Target, a four-helix bundle protein from Bacteroidota: MRNFKELKIWQKGFQIAINCFRITETFPQQEKFGLALQINKSGVSIPSNIAEGSSRSSDKDYNRFIEIALGSSFELETQLLIAREVKYGNQELIGNTLAILTEEEKMITAFRETLTTAEKPQAKS

Starting minibinder: DDDDDDDDEEYEELIEQFKDQFKILDQLIKMFGEIDELGEEDGDDETERYKNIFEEILERQFREFEELFEYIFEFLEKQ

Predicted starting complex, target first:
Amino acid sequence: MRNFKELKIWQKGFQIAINCFRITETFPQQEKFGLALQINKSGVSIPSNIAEGSSRSSDKDYNRFIEIALGSSFELETQLLIAREVKYGNQELIGNTLAILTEEEKMITAFRETLTTAEKPQAKS
Amino acid sequence: DDDDDDDDEEYEELIEQFKDQFKILDQLIKMFGEIDELGEEDGDDETERYKNIFEEILERQFREFEELFEYIFEFLEKQ
């Protein structure tokens, strides 16, 4: 947890964010501040929150940022599915990014479990 | 159906777009700074590649920020 660049969840999140910018680059002009902006915002939020949380001194604080990153992942998944349906952006890159995003969601969920289990083993029956 | 309602909705949408653009810029700049601090110790090619990608994306985001600002400015002048 010292260097977020070594975390797989950050590395995948960073690639997802880059892919989002490349996907939205070819959106119609009228979507530049609509769907494209929303995709870029959700995409950047994933690696940004993982990185910021890694600087916190407690797992409880880190978990809050990881929770935000996970929520942004689901929001982005919906936005990319919409983009695919309306044929906005490079369709192959959208498909590849959705696959990476599915793996990211699983990895973030597993990472989050290690944070909550270590902090509160009896938080839920 | 009212003309006032249409103007309020457009104004609110422009403000939300501006806030979203600012959030993206803020998050990118913070993450770039953290990468730069960590990369100084390692001095590897991978860190330099990340920084080059960030610079390209930041340049695009600044251009889009200026575009939105110009659109808002034109919108306000027509009022």
């Amino acid at each position: 947890m010292r260097n977020f660049k070594e975390l797989k969840i950050w590395q995948k999140g960073f690639q997802i964010a880059i892919n989002c910018f490349r996907i939205t680059e070819t959106f119609p002009q009228q979507e530049k501040f609509g769907l494209a902006l929303q995709i870029n915002k959700s995409g950047v939020s994933i690696p940004s929150n993982i990185a910021e949380g890694s600087s916190r001194s407690s797992d409880k604080d880190y978990n809050r940022f990881i929770e935000i990153a996970l929520g942004s992942s689901f929001e982005l998944e919906t936005q990319l599915l919409i983009a695919r349906e309306v044929k906005y952006g490079n369709q192959e890159l959208i498909g590849n990014t959705l696959a990476i995003l599915t793996e990211e969601e699983k990895m973030i969920t597993a990472f989050r479990e290690t944070l909550t289990t270590a902090e509160k083993p009896q938080a839920k029956s | 159906d009212d003309d006032d309602d249409d103007d309020d909705e457009e104004y609110e949408e422009l403000i939300e777009q501006f806030k979203d653009q600012f959030k993206i810029l803020d998050q990118l700049i913070k993450m770039f700074g953290e990468i730069d601090e960590l990369g100084e110790e390692d001095g590897d090619d991978e860190t330099e590649r990340y920084k080059n990608i960030f610079e390209e994306i930041l340049e695009r985001q600044f251009r889009e920020f200026e575009e939105l600002f110009e659109y808002i400015f034109e919108f306000l002048e027509k009022q």

The site was largely helical. The binder's first helix ran from the target's Phe33 and Leu37, past Lys41 and Val44, to Phe4. Its second helix covered the target's Trp10, Phe14 and Phe21 and reached Lys32. All structures and outcomes here were computed, not measured.

## Mutant 1

With methionine in place of Gln27, proline in place of Glu64 and methionine in place of Glu67, predicted binding was weaker. Met27 added contact with the target's Ser45, but Met67 could not keep the salt bridge to the target's Lys32. Pro64 may also have strained the second helix, since proline lacks a backbone NH.

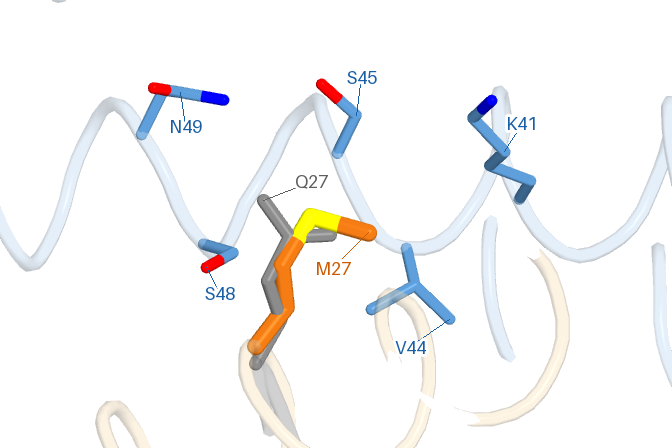
Methionine in place of Gln27 near the target's Val44, Ser45 and Ser48, with the old side chain gray, the new one orange and target residues blue. Dashes in these pictures mark polar contacts in a single prediction; the text counts only contacts that most of the models share.

## Mutant 2

Leucine in place of Ile24, valine in place of Leu38 and aspartate in place of Leu68 made the modelled interface deteriorate sharply. Leu24 reached further, to the target's Phe21 and Val44, and Asp68 paired with its Lys32. However, the shorter Val38 lost the target's Phe4, and the binder's Gln17 and Gln21 came off its Leu37. No single edit could be blamed.

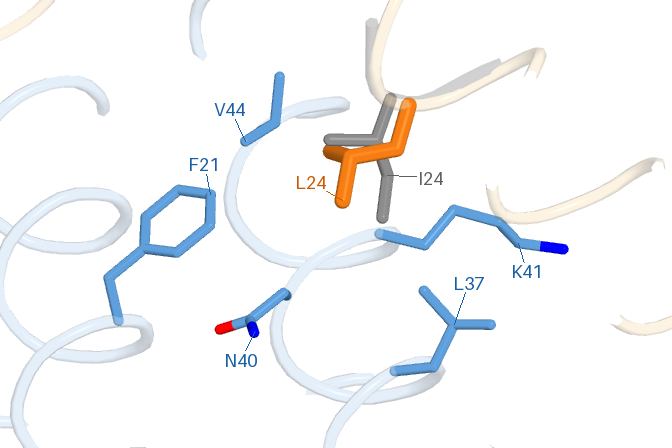
Leucine in place of Ile24, with the target's Phe21, Asn40, Lys41 and Val44.

## Mutant 3

Methionine in place of Glu34 gave stronger predicted binding, and this became the running best. The glutamate had rested on the target's Phe4; methionine kept that contact and added Ala51. A flexible, nonpolar side chain probably suited these two hydrophobic neighbours better than a carboxylate.

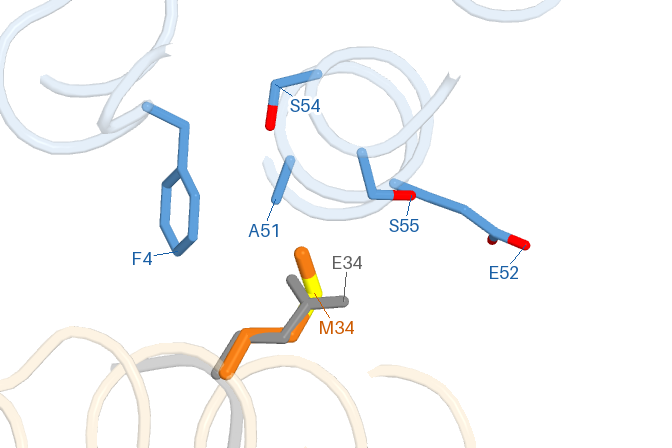
Methionine in place of Glu34, beside the target's Phe4 and Ala51.

## Mutant 4

Proline in place of Met34 was inferior by the score. It made a backbone hydrogen bond to the target's Lys5 but gave up Phe4 and Ala51. The binder's Ile35 and Leu38 also lost the target's Phe4, suggesting that proline disturbed this whole end of the helix.

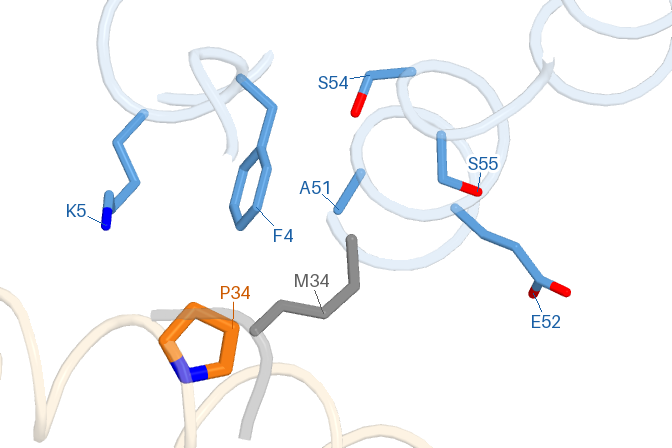
Proline in place of Met34, near the target's Phe4, Lys5 and Ala51.

## Mutant 5

Predicted binding was much weaker with leucine in place of Gln27, phenylalanine in place of Leu28 and aspartate in place of Glu67. Leu27 spread over the target's Val44 and Ser45, while Asp67 kept the bridge to its Lys32 but lost Gln29 and Phe33. The bulkier Phe28 still touched only the target's Val44. It may have crowded the helices, as the binder's Phe54 left the target's Phe14.

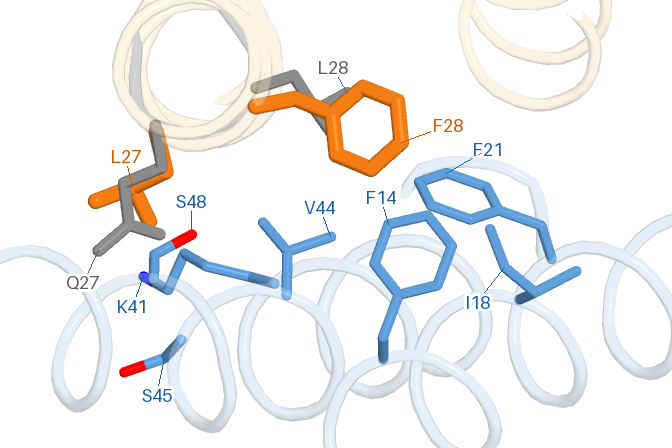
Leucine in place of Gln27 and phenylalanine in place of Leu28, around the target's Val44, Ser45 and Ser48.

## Mutant 6

Glutamine in place of Leu68 left predicted binding essentially unchanged, and the running best stood. Both side chains lay against the target's Phe33, so this contact apparently did not require a fully nonpolar residue.

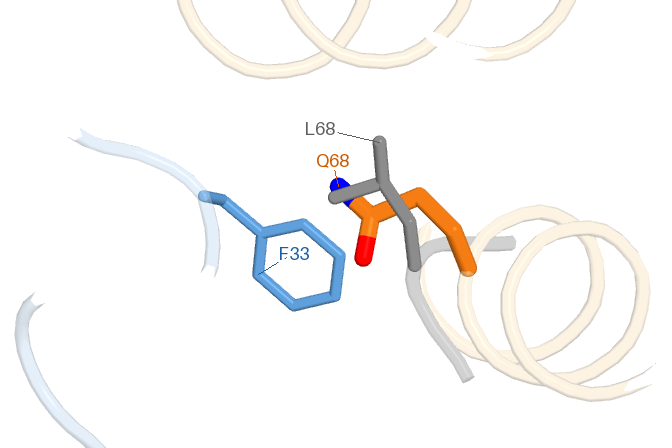
Glutamine in place of Leu68, next to the target's Phe33.

## Mutant 7

The combination of lysine in place of Ile24, valine in place of Ile35 and isoleucine in place of Thr47 was far inferior by the score. Lys24 put a positive charge beside the target's Lys41. Val35 retained the target's Trp10 but lost Phe4 and Lys5, and Ile47, lacking a hydroxyl, dropped the hydrogen bond to that same lysine. Any of these could have contributed.

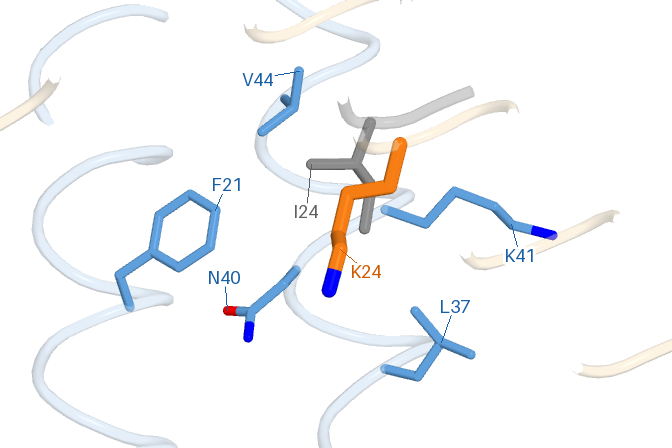
Lysine in place of Ile24, near the target's Leu37, Asn40 and Lys41.

## Mutant 8

Aspartate in place of Gln27 scored about level with the running best and was not kept. Glutamine had rested against the target's Ser48; aspartate hydrogen-bonded to it and also touched Val44. The binder's Gln21 lost the target's Phe33, possibly offsetting those gains.

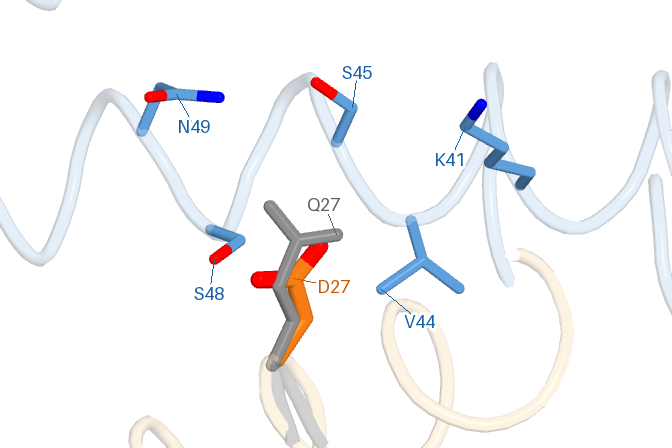
Aspartate in place of Gln27, with the target's Val44 and Ser48.

## Mutant 9

With phenylalanine in place of Glu64, the modelled interface held steady, so the edit was dropped. The ring settled against the target's Lys32 and Phe33, which glutamate had only grazed. Losses elsewhere, including the binder's Ile53 contact with the target's Ile18, may have cancelled the benefit.

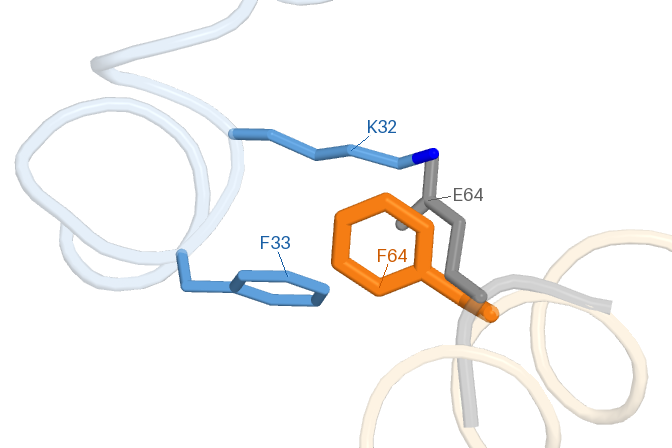
Phenylalanine in place of Glu64, beside the target's Lys32 and Phe33.

## Mutant 10

Phenylalanine in place of Asp20 weakened predicted binding. Aspartate had formed a salt bridge with the target's Lys41 and a hydrogen bond with its Gln38. The ring touched both residues and Leu37 but could make neither bond, the likely reason for the decline.

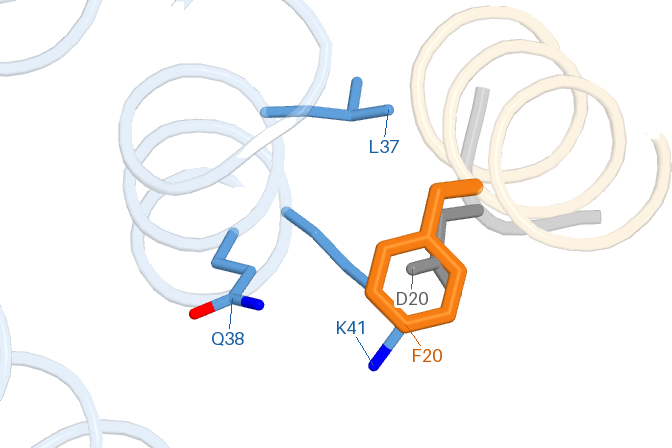
Phenylalanine in place of Asp20, with the target's Leu37, Gln38 and Lys41.

## Mutant 11

Serine in place of Gln17 made little difference to the score and was not carried forward. The small hydroxyl side chain exchanged glutamine's packing against the target's Phe33 and Leu37 for a hydrogen bond to the Phe33 backbone, apparently an even trade.

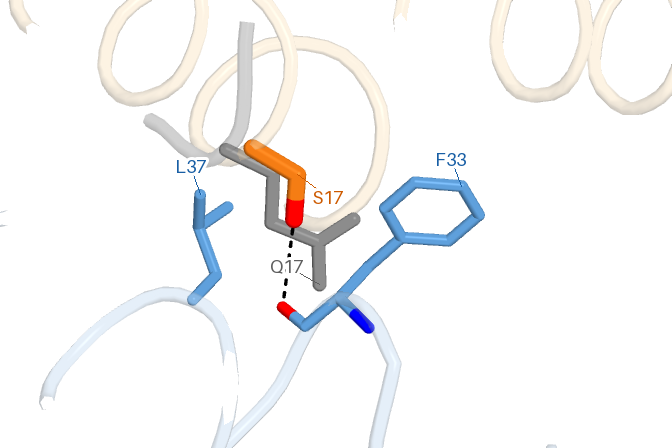
Serine in place of Gln17, near the target's Phe33 and Leu37.

## Mutant 12

The modelled interface improved with leucine in place of Phe54, leucine in place of Ile57 and lysine in place of Arg60, and all three entered the running best. Leu54 stayed on the target's Phe14, while Leu57 kept its Phe21 but lost Ile18. Lys60 replaced hydrogen bonds to the target's Thr24 and Phe21 backbone with a salt bridge to Glu25. That pairing or leucine's liking for helices may have helped, but the edits were not separated.

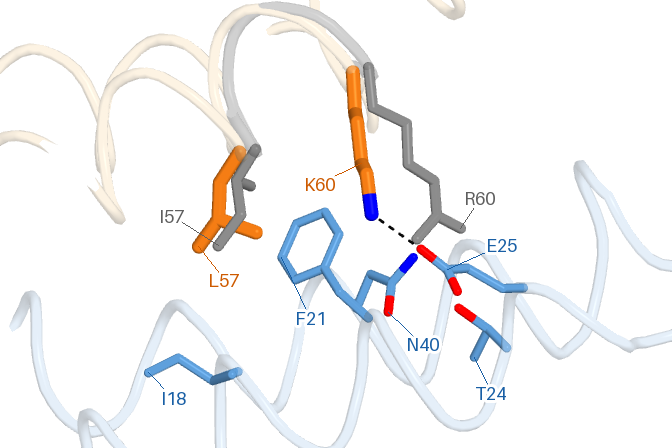
Lysine in place of Arg60 and leucine in place of Ile57, near the target's Ile18, Phe21, Thr24 and Glu25.

## Mutant 13

Tyrosine in place of Ile24, threonine in place of Gln27 and alanine in place of Leu54 left predicted binding far weaker. The binder could no longer be placed reliably, so its new contacts were unknown. Tyrosine may have been too large beside the target's Asn40 and Lys41, or alanine too small to cover its Phe14.

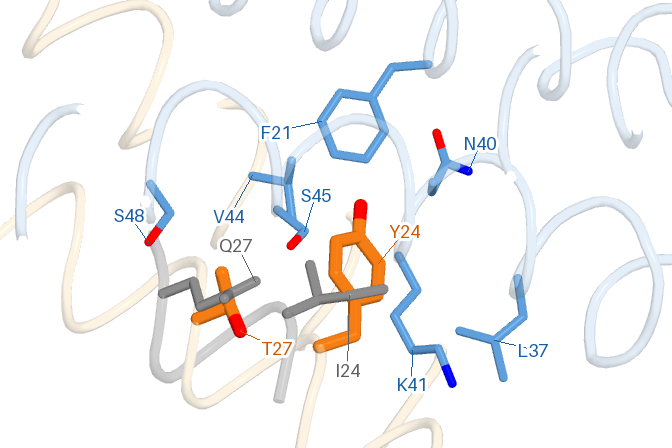
Tyrosine in place of Ile24 and threonine in place of Gln27, with the target's Asn40, Lys41 and Ser48.

## Mutant 14

Isoleucine in place of Leu38, valine in place of Ile53, isoleucine in place of Leu54 and aspartate in place of Glu67 together left the modelled interface about as good as before. None was kept. These conservative edits preserved their contacts, including the bridge to the target's Lys32, and Ile38 also reached its Met1.

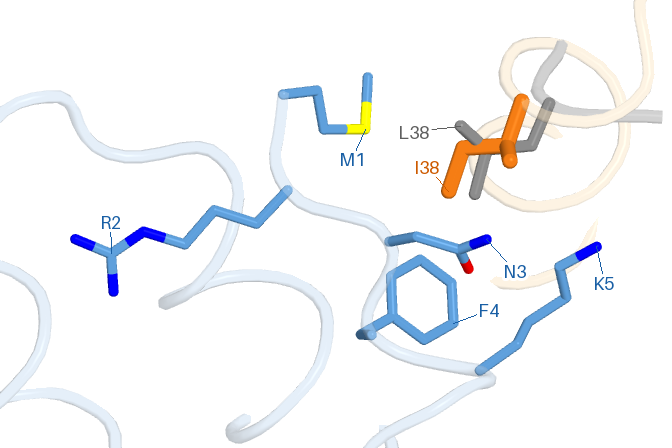
Isoleucine in place of Leu38, against the target's Met1, Asn3, Phe4 and Lys5.

## Mutant 15

Serine in place of Gln21, lysine in place of Glu59, tyrosine in place of Lys60 and methionine in place of Glu64 proved superior by the score, giving a new running best. Tyr60 packed against the target's Phe21 and Met64 against its Lys32 and Phe33, at the cost of salt bridges to its Glu25 and Lys32. Ser21 only brushed the target's Leu37, and position 59 had no lasting contact before or after. Covering the two aromatic rings plausibly helped, though no edit was tested alone.

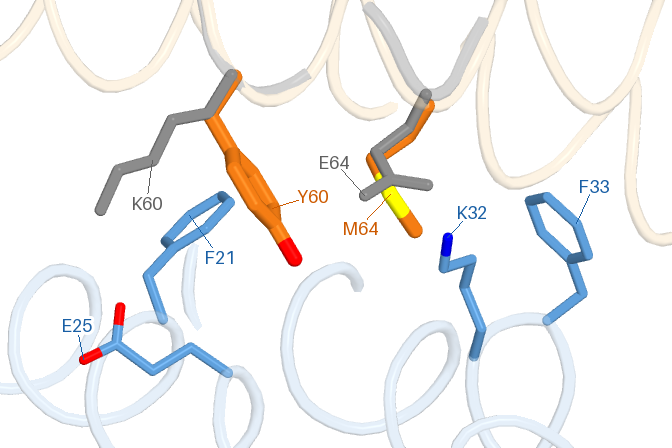
Methionine in place of Glu64 and tyrosine in place of Lys60, with the target's Phe21, Glu25, Lys32 and Phe33.

## Mutant 16

Methionine in place of Leu57 left predicted binding much the same and was not adopted. The longer side chain kept the target's Phe21 and added Ala17, with no evident benefit.

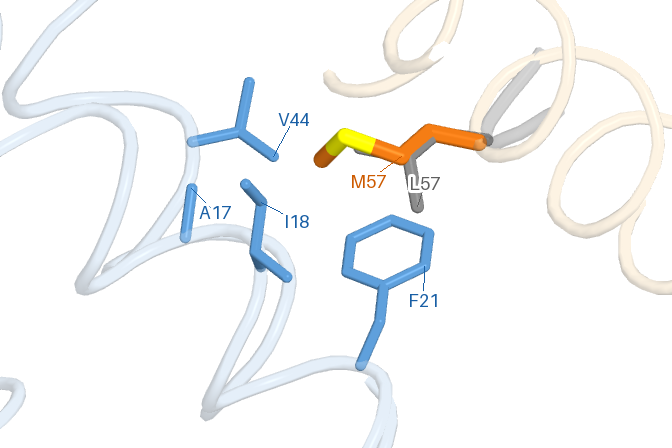
Methionine in place of Leu57, near the target's Ala17 and Phe21.

## What the predictions favored

The best design was mutant 15, far superior to the start by the score and with a confidently modelled interface. It carried Ser21, Met34, Leu54, Leu57, Lys59, Tyr60 and Met64.

Final sequence: DDDDDDDDEEYEELIEQFKDSFKILDQLIKMFGMIDELGEEDGDDETERYKNILEELLKYQFRMFEELFEYIFEFLEKQ

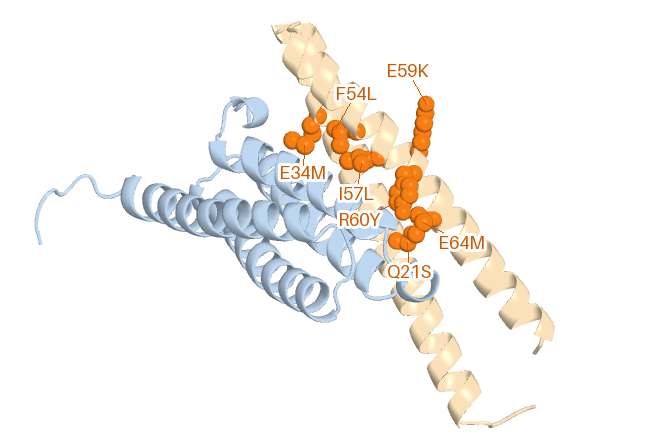
The final complex, with the target pale blue, the binder pale orange and side chains that differ from the start as orange spheres.

On the binder's first helix, the predictions favored nonpolar side chains at 34, 35 and 38 around the target's Phe4, with Met34 the only edit to give a gain by itself. They also favored Asp20, paired with the target's Lys41 and Gln38. Ile24 looked worth keeping, although its replacements were only tried alongside other edits.

On the second helix, the favored design laid hydrophobic or aromatic residues at 50, 53, 54, 57, 60 and 64 along the target's Trp10, Phe14, Ile18, Phe21 and Phe33. It retained the binder's Thr47 and an acid at 67 for the target's Lys5 and Lys32. Binder positions 17, 27 and 68 tolerated the polar replacements tried singly.

The predictions argued against proline within the helices, a ring in place of Asp20 and, more tentatively, shrinking the side chains that cover the target's Phe4. Extra contacts alone did not reliably strengthen predicted binding.